The target is a DUF5825 family protein from Streptosporangiales, possibly a single domain of it.

Target sequence: MIAAIPPGATVEAPHPIILGENPVDTVRFVSWLRDRFSDGVIVRWQGSVVSTFAPPDLYHLPPPEGTGGWYQEWRDTFALGLFYFRRGPGFIQIKDVRDPAASASFVLDEGPLTRTFTRCLVPCSLAELQGDEREAAEALLEENLLLRAGDLVVTLPNRMKRWPVPAMAL

Starting nanobody, numbered sequentially along its chain: QVQLVESGGGLVQAGGSLRLSCAASGSTSSIRAMGWYRQAPGKQRDFLAVIIGTRRPKYADSVKGRFTISRDNAKNTAYLQMNSLKVEDTAVYYCAARLPGEVLFSYWGQGTQVTVSS

Predicted starting complex, target first:
Amino acid sequence: MIAAIPPGATVEAPHPIILGENPVDTVRFVSWLRDRFSDGVIVRWQGSVVSTFAPPDLYHLPPPEGTGGWYQEWRDTFALGLFYFRRGPGFIQIKDVRDPAASASFVLDEGPLTRTFTRCLVPCSLAELQGDEREAAEALLEENLLLRAGDLVVTLPNRMKRWPVPAMAL
Amino acid sequence: QVQLVESGGGLVQAGGSLRLSCAASGSTSSIRAMGWYRQAPGKQRDFLAVIIGTRRPKYADSVKGRFTISRDNAKNTAYLQMNSLKVEDTAVYYCAARLPGEVLFSYWGQGTQVTVSS
Repeated sequence: MIAAIPPGATVEAPHPIILGENPVDTVRFVSWLRDRFSDGVIVRWQGSVVSTFAPPDLYHLPPPEGTGGWYQEWRDTFALGLFYFRRGPGFIQIKDVRDPAASASFVLDEGPLTRTFTRCLVPCSLAELQGDEREAAEALLEENLLLRAGDLVVTLPNRMKRWPVPAMAL
Repeated sequence: QVQLVESGGGLVQAGGSLRLSCAASGSTSSIRAMGWYRQAPGKQRDFLAVIIGTRRPKYADSVKGRFTISRDNAKNTAYLQMNSLKVEDTAVYYCAARLPGEVLFSYWGQGTQVTVSS
């Protein structure tokens, strides 16, 4: 029933988005954009940000159409491999080079961190997370591995598909 | 090995200010992030603030605008400037540090008592 969008295809977001204005719209759009990029889909979209939103947290995702200012900074920064995750047997590997002065690599072993990271690939309410998952979500937010909009959170890095030299990725 | 020692706690009247310090020693060049937490009697440890490299600091909603975290890399010291203190800020305040690759803090100080009187 549902047709997959092939790699290399181009899609256009159906409506302009104002990031940070509405929490639900923001996290839904970010998760959609992340997933299209994970699938190798070329995305065209129109957007802006409210004054309190920090666009650099999203510079690993396809940039919006626009000129000057942070639009240009986003386009200049955006690159494959800026901020991504890969799944291994019982772990998640994350590389984050969005900020060269604070770059990091993480390996999340089986447990609350991997469960919460995976859970929040679908936008979820921070207030509804309890116990170890709430603690994990707060830690992931501190590292900018999740995005927060109001009470909602969403996992930020896109999935990196295997490239032709997997031994070098180790 | 990282050791953390907090200082600057004490008794202060409501509305007052305190500046906490956290001196790091040992393998301090490997510290990715420093943060502050607090724990009131009978309550869970609460996140207050974190600073990672040169990134903009992050704060818990309950202290945003009143508390400021900073870090002096030359002294391997983190600071928490606490303004407009309230009685509910009374707690033991802990400094924490984490290394590259860690998402959870693995090094903790012994804590310093802050008491805010009305």

All structures and binding outcomes here are computed predictions, and none has been tested by experiment.

## Design 1: Glu102 to Arg

The binder's Glu102, in CDR3, only grazes the target's Phe106 and Glu143. Summary for Glu102 to Arg: a predicted setback, so the starting nanobody remains the running best.

The arginine forms a salt bridge with the target's Asp109, and the binder's Gly101 gains a backbone hydrogen bond to the target's Val107. The binder's Arg55 loses its salt bridge to the target's Glu143. These contacts do not clearly explain the decline, but they show that a new charge pair need not improve an interface.

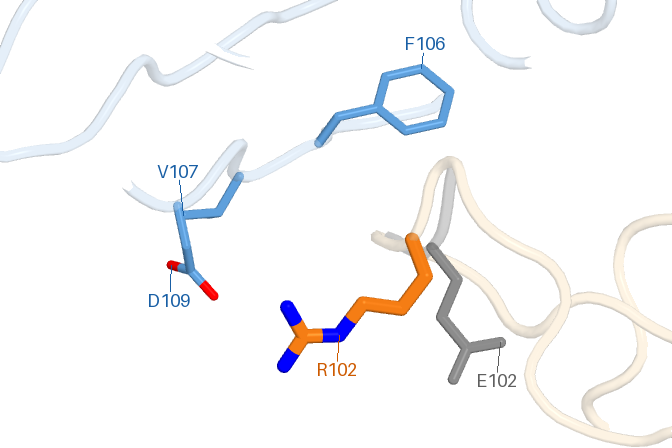
Glu102 to Arg beside the target's Phe106, Val107 and Asp109, with the old side chain gray, the new one orange and target residues blue. In every panel, a dashed line is a polar contact in that particular model; some don't hold up in repeat predictions, and the text doesn't count them.

## Design 2: Gly101 to Thr

Gly101, also in CDR3, lies lightly against the target's strand at Ser105, Phe106 and Val107. The predicted outcome of Gly101 to Thr is no real change in binding, and the glycine stays.

Threonine still only brushes Ser105 and Phe106. Elsewhere, the binder's Arg32 gains a salt bridge to the target's Asp96, while the binder's Arg55 and Arg98 lose theirs to Glu143 and Glu142, respectively. The gains and losses may roughly cancel.

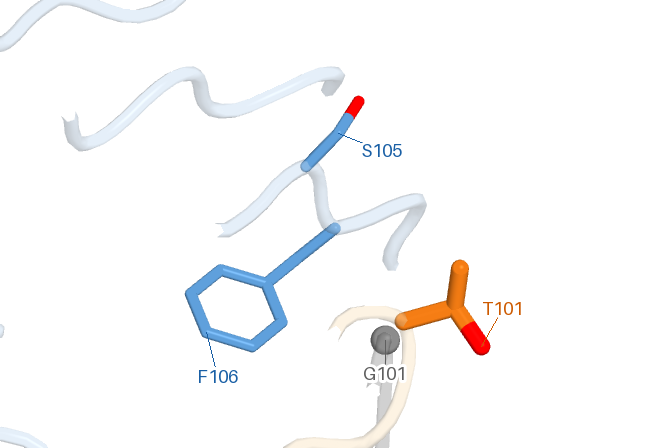
Gly101 to Thr with the target's Ser105 and Phe106.

## Design 3: Gly101 to Arg

The same glycine, close to the target's Ser105 through Val107, now becomes arginine. Under Gly101 to Arg, predicted affinity for the target goes down sharply, and the replacement is dropped.

No reliable bound arrangement emerges, so there are no new contacts to read. Since threonine is tolerated, this spot may accept a small side chain but not a long, charged one.

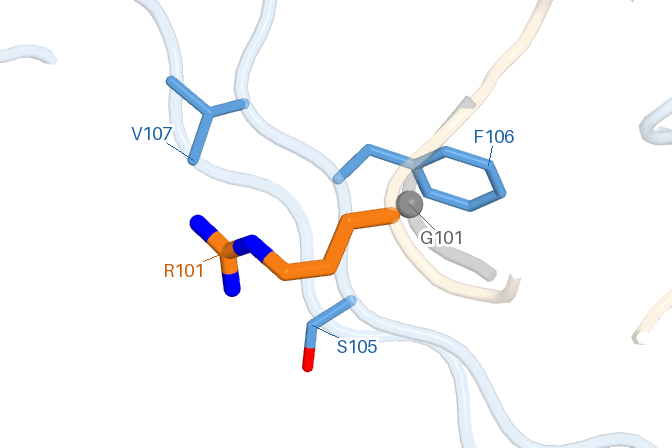
Gly101 to Arg with the target's Ser105, Phe106 and Val107.

## Design 4: Ile52 to Phe

The binder's Ile52, in CDR2, rests against the target's Glu143. Summary for Ile52 to Phe: a large predicted setback, leaving the running best unchanged.

The variant cannot be placed on the target with confidence. Both side chains are hydrophobic, so shape is the likelier problem: a broad, rigid ring may not fit where the branched isoleucine does.

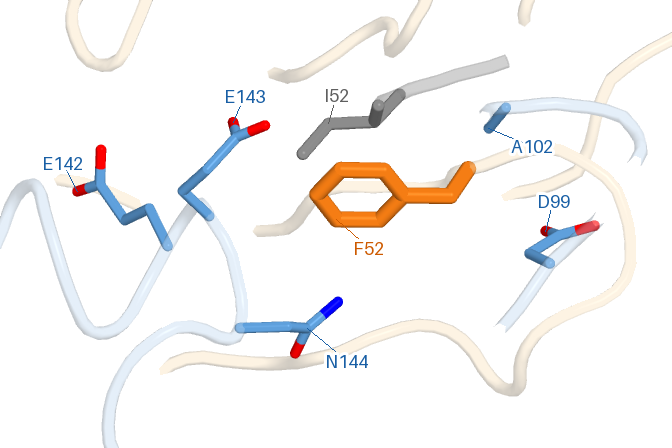
Ile52 to Phe among the target's Asp99, Ala102, Glu142, Glu143 and Asn144.

## Design 5: Leu99 to Asp and Glu102 to Asn

Both replacements fall in CDR3, where Leu99 has no lasting contact with the target and Glu102 skims the target's Phe106 and Glu143. The outcome of the pair is a predicted loss of binding, and neither is kept.

The modelled binding position is uncertain. Aspartate might disturb the loop or be unwelcome near an acidic surface, but the effects of the two replacements cannot be separated.

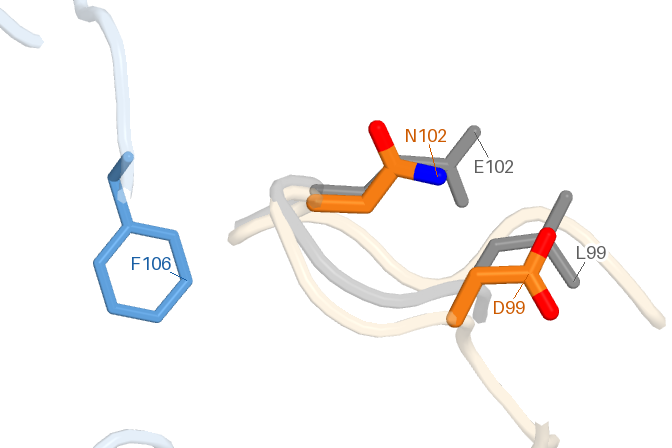
Leu99 to Asp and Glu102 to Asn with the target's Phe106.

## Design 6: Arg32 to Lys

The binder's Arg32, in CDR1, hydrogen-bonds to the backbone of the target's Ala102 and Ser103 and forms a salt bridge with Glu143. Under Arg32 to Lys, affinity is predicted to fall steeply, so the arginine stays.

The complex no longer takes a dependable shape, although the positive charge is preserved. Arginine's flat guanidinium group donates hydrogen bonds in several directions, and lysine's single amino group probably cannot serve the backbone and the glutamate together.

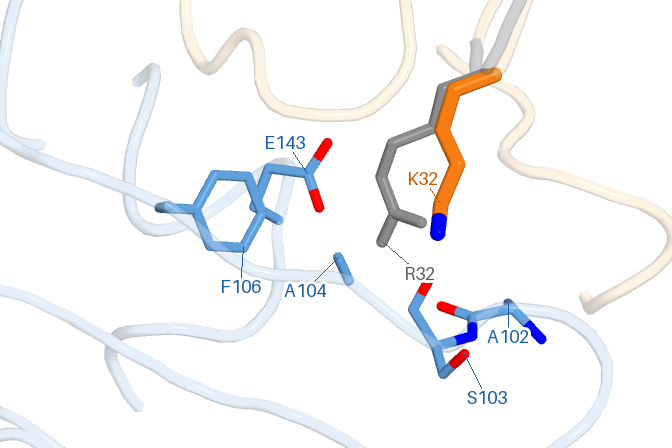
Arg32 to Lys, laid onto the earlier design's pose, with the target's Ala102, Ser103, Ala104, Phe106 and Glu143.

## Design 7: Ser30 to Asn and Phe105 to Tyr

The binder's Ser30, in CDR1, makes no consistent contact, and its Phe105, in CDR3, only just reaches the target's Glu142. Summary for these replacements: a large predicted improvement. This design becomes the running best, and both are carried forward.

Asn30 also stays clear of the target, whereas Tyr105 hydrogen-bonds to Glu142. Tyrosine keeps the ring and adds a hydroxyl, a good donor for a carboxylate. That bond is a plausible source of the gain, but neither replacement is tested alone, so neither can take the credit.

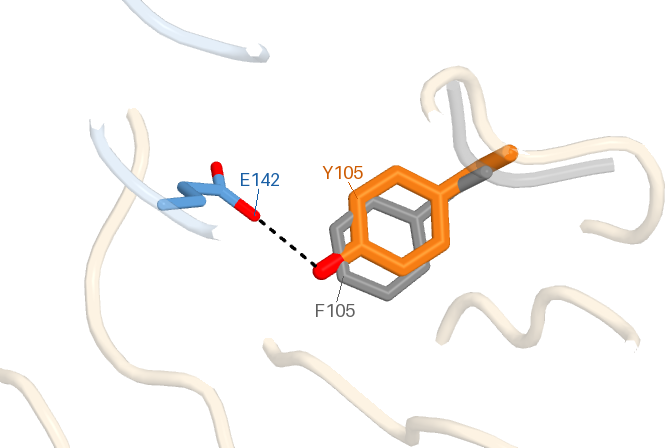
Phe105 to Tyr with the target's Glu142.

## Design 8: Val103 to Leu

The binder's Val103, in CDR3, sits on a hydrophobic patch formed by the target's Phe106, Leu113, Ala139 and Leu140. The outcome of Val103 to Leu is a predicted gain in binding, and Leu103 joins the running best.

Leucine keeps Phe106 and Leu113 and trades Ala139 and Leu140 for Glu143 and Leu145, while the binder's Leu104 loses contact with Leu113. Longer by one carbon and still nonpolar, leucine probably fills the space between the target's strand and helices more snugly.

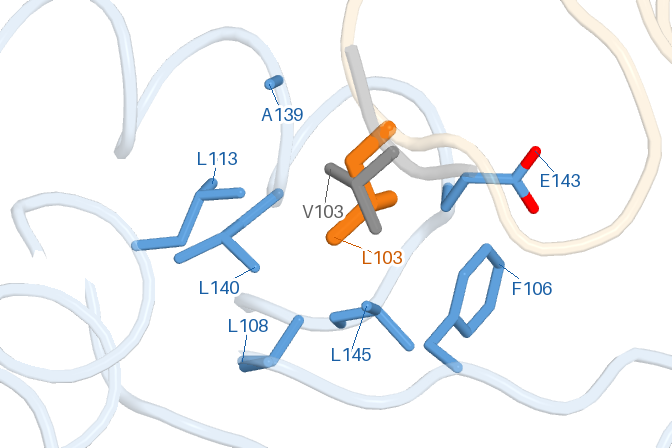
Val103 to Leu with the target's Phe106, Leu108, Leu113, Ala139, Leu140, Glu143 and Leu145.

## Design 9: Arg55 to Met

The binder's Arg55, in CDR2, forms salt bridges with the target's Asp96 and Glu143, and lies against Ala102 while hydrogen-bonding to its backbone. Under Arg55 to Met, modelled affinity goes down, and the replacement is set aside.

Methionine merely leans on the target's Asp99. The binder's Arg32 picks up Asp96, but loses its bond to Ser103 and comes near the target's like-charged Arg98. The binder's Lys58 lets go of the target's Leu141 and Glu142. A nonpolar side chain seems poorly suited to these acidic surroundings.

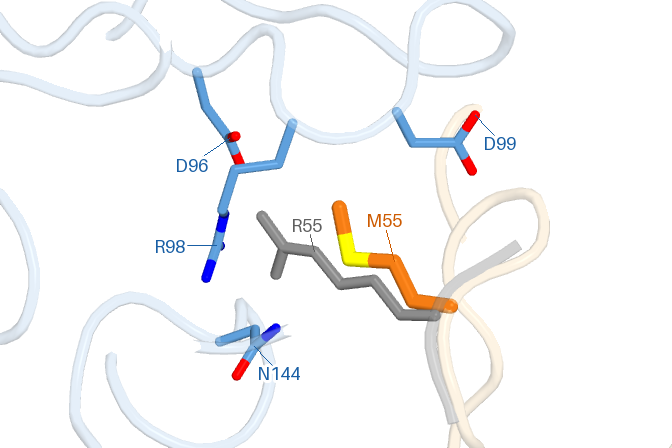
Arg55 to Met, with the old binder laid onto the new pose, near the target's Asp96, Arg98, Asp99 and Asn144.

## Design 10: Arg55 to Lys

Arg55, with its links to the target's Asp96, Ala102 and Glu143, now gives way to another positive residue. Summary for Arg55 to Lys: a neutral change in predicted binding, so the running best stands.

Lysine retains only the packing against Ala102, and the binder's framework Asp61 gains a salt bridge to the target's Arg148. The salt bridges of Arg55 thus appear dispensable. Set beside methionine, this suggests that a polar side chain matters more here than those particular pairings.

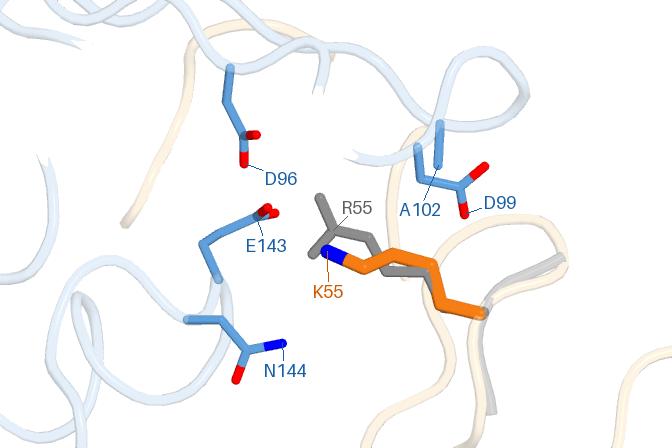
Arg55 to Lys with the target's Asp96, Asp99, Ala102, Glu143 and Asn144.

## Design 11: Leu103 to Tyr

The binder's Leu103 nestles among the target's Phe106, Leu113, Glu143 and Leu145. The predicted outcome of Leu103 to Tyr is a large loss of binding, and leucine is retained.

No trustworthy pose is found. A site that accommodates valine and leucine is probably too tight for an aromatic ring, and its largely nonpolar lining may offer little to a hydroxyl.

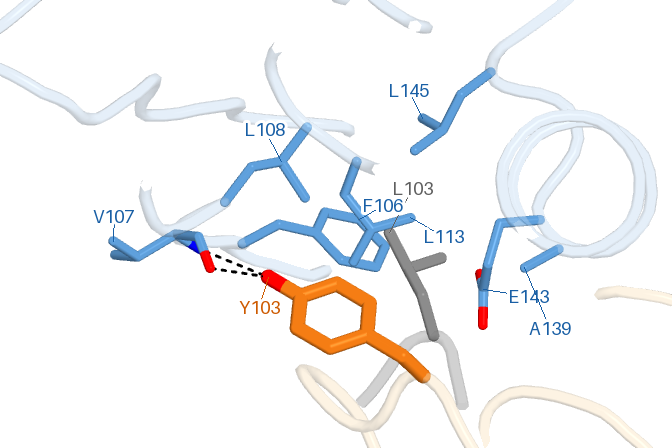
Leu103 to Tyr with the target's Phe106, Val107, Leu108, Leu113, Ala139, Glu143 and Leu145.

## Design 12: Thr54 to Ala

The binder's Thr54, in CDR2, makes glancing contact with the target's Asp99 and Ala101. Under Thr54 to Ala, predicted affinity holds steady, and the running best keeps threonine.

Alanine has no persistent partner on the target, and the binder's Ile52 stops packing against the target's Glu143. The threonine side chain appears to lie at the rim of the interface and contribute little.

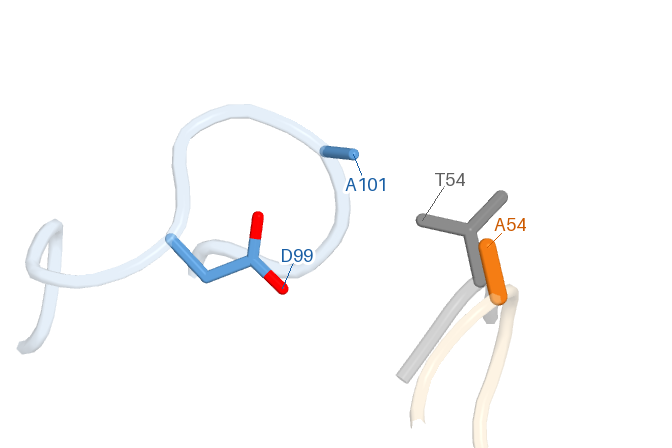
Thr54 to Ala with the target's Asp99 and Ala101.

## Design 13: Arg32 to Phe

The binder's Arg32 still links the backbone of the target's Ala102 and Ser103 with the side chain of Glu143. Summary for Arg32 to Phe: a severe predicted setback, which is not carried forward.

The prediction settles on no convincing complex. A phenyl ring has neither charge nor hydrogen-bond donors. Taken with the lysine result, this suggests that the site needs arginine's particular combination of reach, charge and bonding geometry.

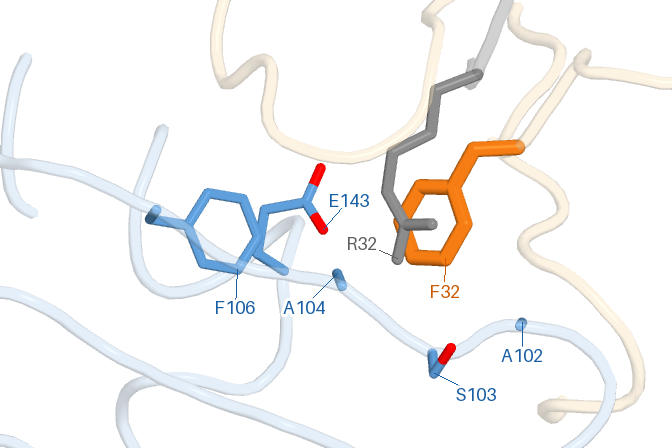
Arg32 to Phe with the target's Ala102, Ser103, Ala104, Phe106 and Glu143.

## Design 14: Leu103 to Arg

Leu103 contacts the target's Glu143 as well as the nonpolar Phe106, Leu113 and Leu145, and here it becomes arginine. The outcome of Leu103 to Arg is a heavy predicted loss of binding, so the running best is unchanged.

The nanobody moves on the target, and Arg103 finds no stable contact. The binder's Arg32 gains Asp96, Ala104 and Phe106 but loses Ser103, while the binder's Val50 and Arg55 part from Glu142 and Glu143, respectively. Burying a long, charged side chain in this patch probably costs too much, even with a glutamate nearby.

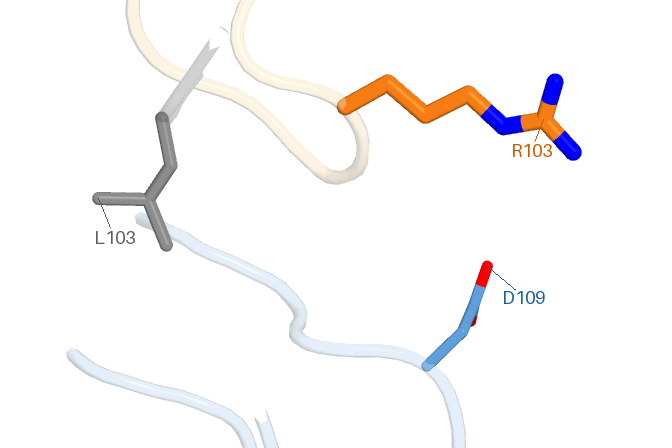
Leu103 to Arg, with the old binder laid onto the new pose, and the target's Asp109.

## Design 15: Arg55 to His

The binder's Arg55, which engages the target's Asp96, Ala102 and Glu143, is exchanged for histidine. Under Arg55 to His, affinity is predicted to go up, and this design becomes the running best.

His55 hydrogen-bonds to the target's Asp99 and packs against Asp99 and Ala101. The binder's neighboring Arg56 gains a salt bridge to Asp99 too. The compact polar ring seems to suit this target loop, supplying a hydrogen bond that neither methionine nor lysine makes.

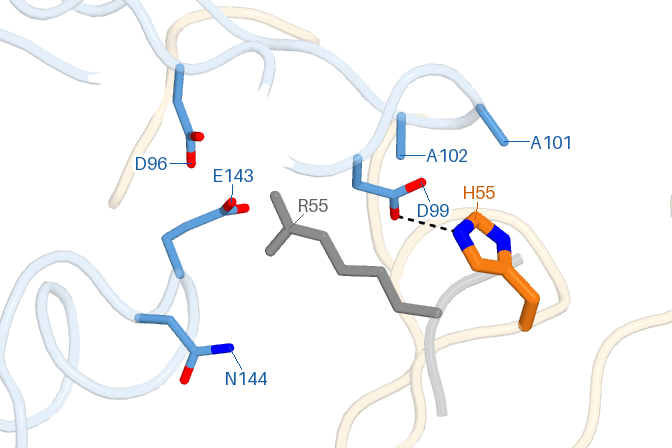
Arg55 to His with the target's Asp96, Asp99, Ala101, Ala102, Glu143 and Asn144.

## Design 16: Leu103 to Val

With His55 in place, the binder's Leu103, lying against the target's Phe106, Leu113, Glu143 and Leu145, reverts to valine. Summary for Leu103 to Val: a predicted setback, and leucine stays.

Valine returns to Ala139 and Leu140, giving up Glu143 and Leu145. The binder's Leu104 regains the target's Leu113, but Arg32 loses its bond to the target's Ser103. Leucine is thus preferred with either arginine or histidine at position 55, which supports the idea that it fits the patch better.

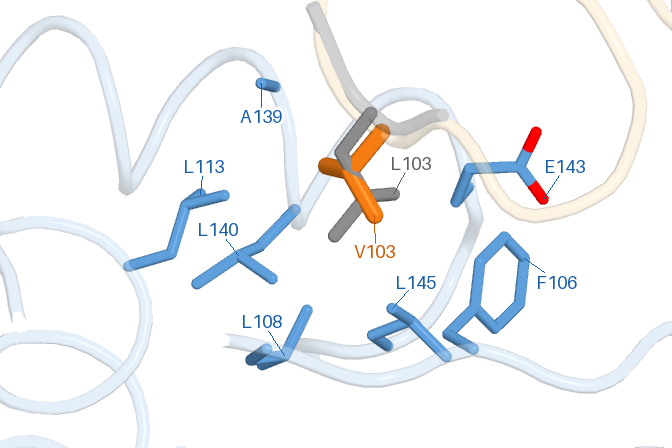
Leu103 to Val with the target's Phe106, Leu108, Leu113, Ala139, Leu140, Glu143 and Leu145.

## What the target wants

The best design overall is design 15, which carries Ser30 to Asn, Arg55 to His, Val103 to Leu and Phe105 to Tyr. Its interface is modelled with confidence, and its predicted binding is far better than that of the starting nanobody.

Final sequence: QVQLVESGGGLVQAGGSLRLSCAASGSTSNIRAMGWYRQAPGKQRDFLAVIIGTHRPKYADSVKGRFTISRDNAKNTAYLQMNSLKVEDTAVYYCAARLPGELLYSYWGQGTQVTVSS

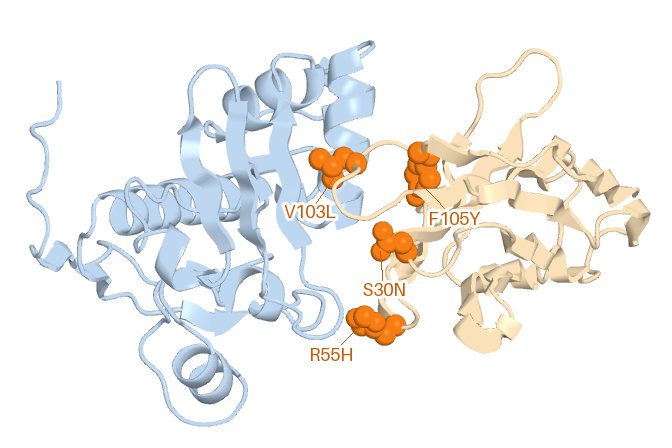
The whole final complex, with the target pale blue, the binder pale orange and the side chains that differ from the start as orange spheres.

The predictions favor a binder that surrounds the target's Glu142 and Glu143 with hydrogen-bond donors and positive charge. The binder's Tyr37 and Tyr105 offer hydroxyls to Glu142, its Arg98 pairs with both glutamates, and its Arg32 ties Glu143 to the target's backbone at Ala102 and Ser103. The binder's Val50 and Ile52 pack against the glutamates, while Lys58 bonds to the target's Leu141 backbone and Asn144. Of these positions, only 32, 52 and 105 are varied, so the case for the others rests on contacts alone.

The predictions also favor a medium-sized aliphatic residue, leucine, at binder position 103, facing the target's Phe106, Leu113 and Leu145. At position 55 they favor histidine, which engages the target's Asp99 alongside the binder's Arg56.

They argue against lysine or phenylalanine at binder position 32, phenylalanine at 52, methionine at 55, and tyrosine or arginine at 103. Arginine also fares poorly at 101 and 102, so positive charge appears to help only where it fits, even on this acidic surface.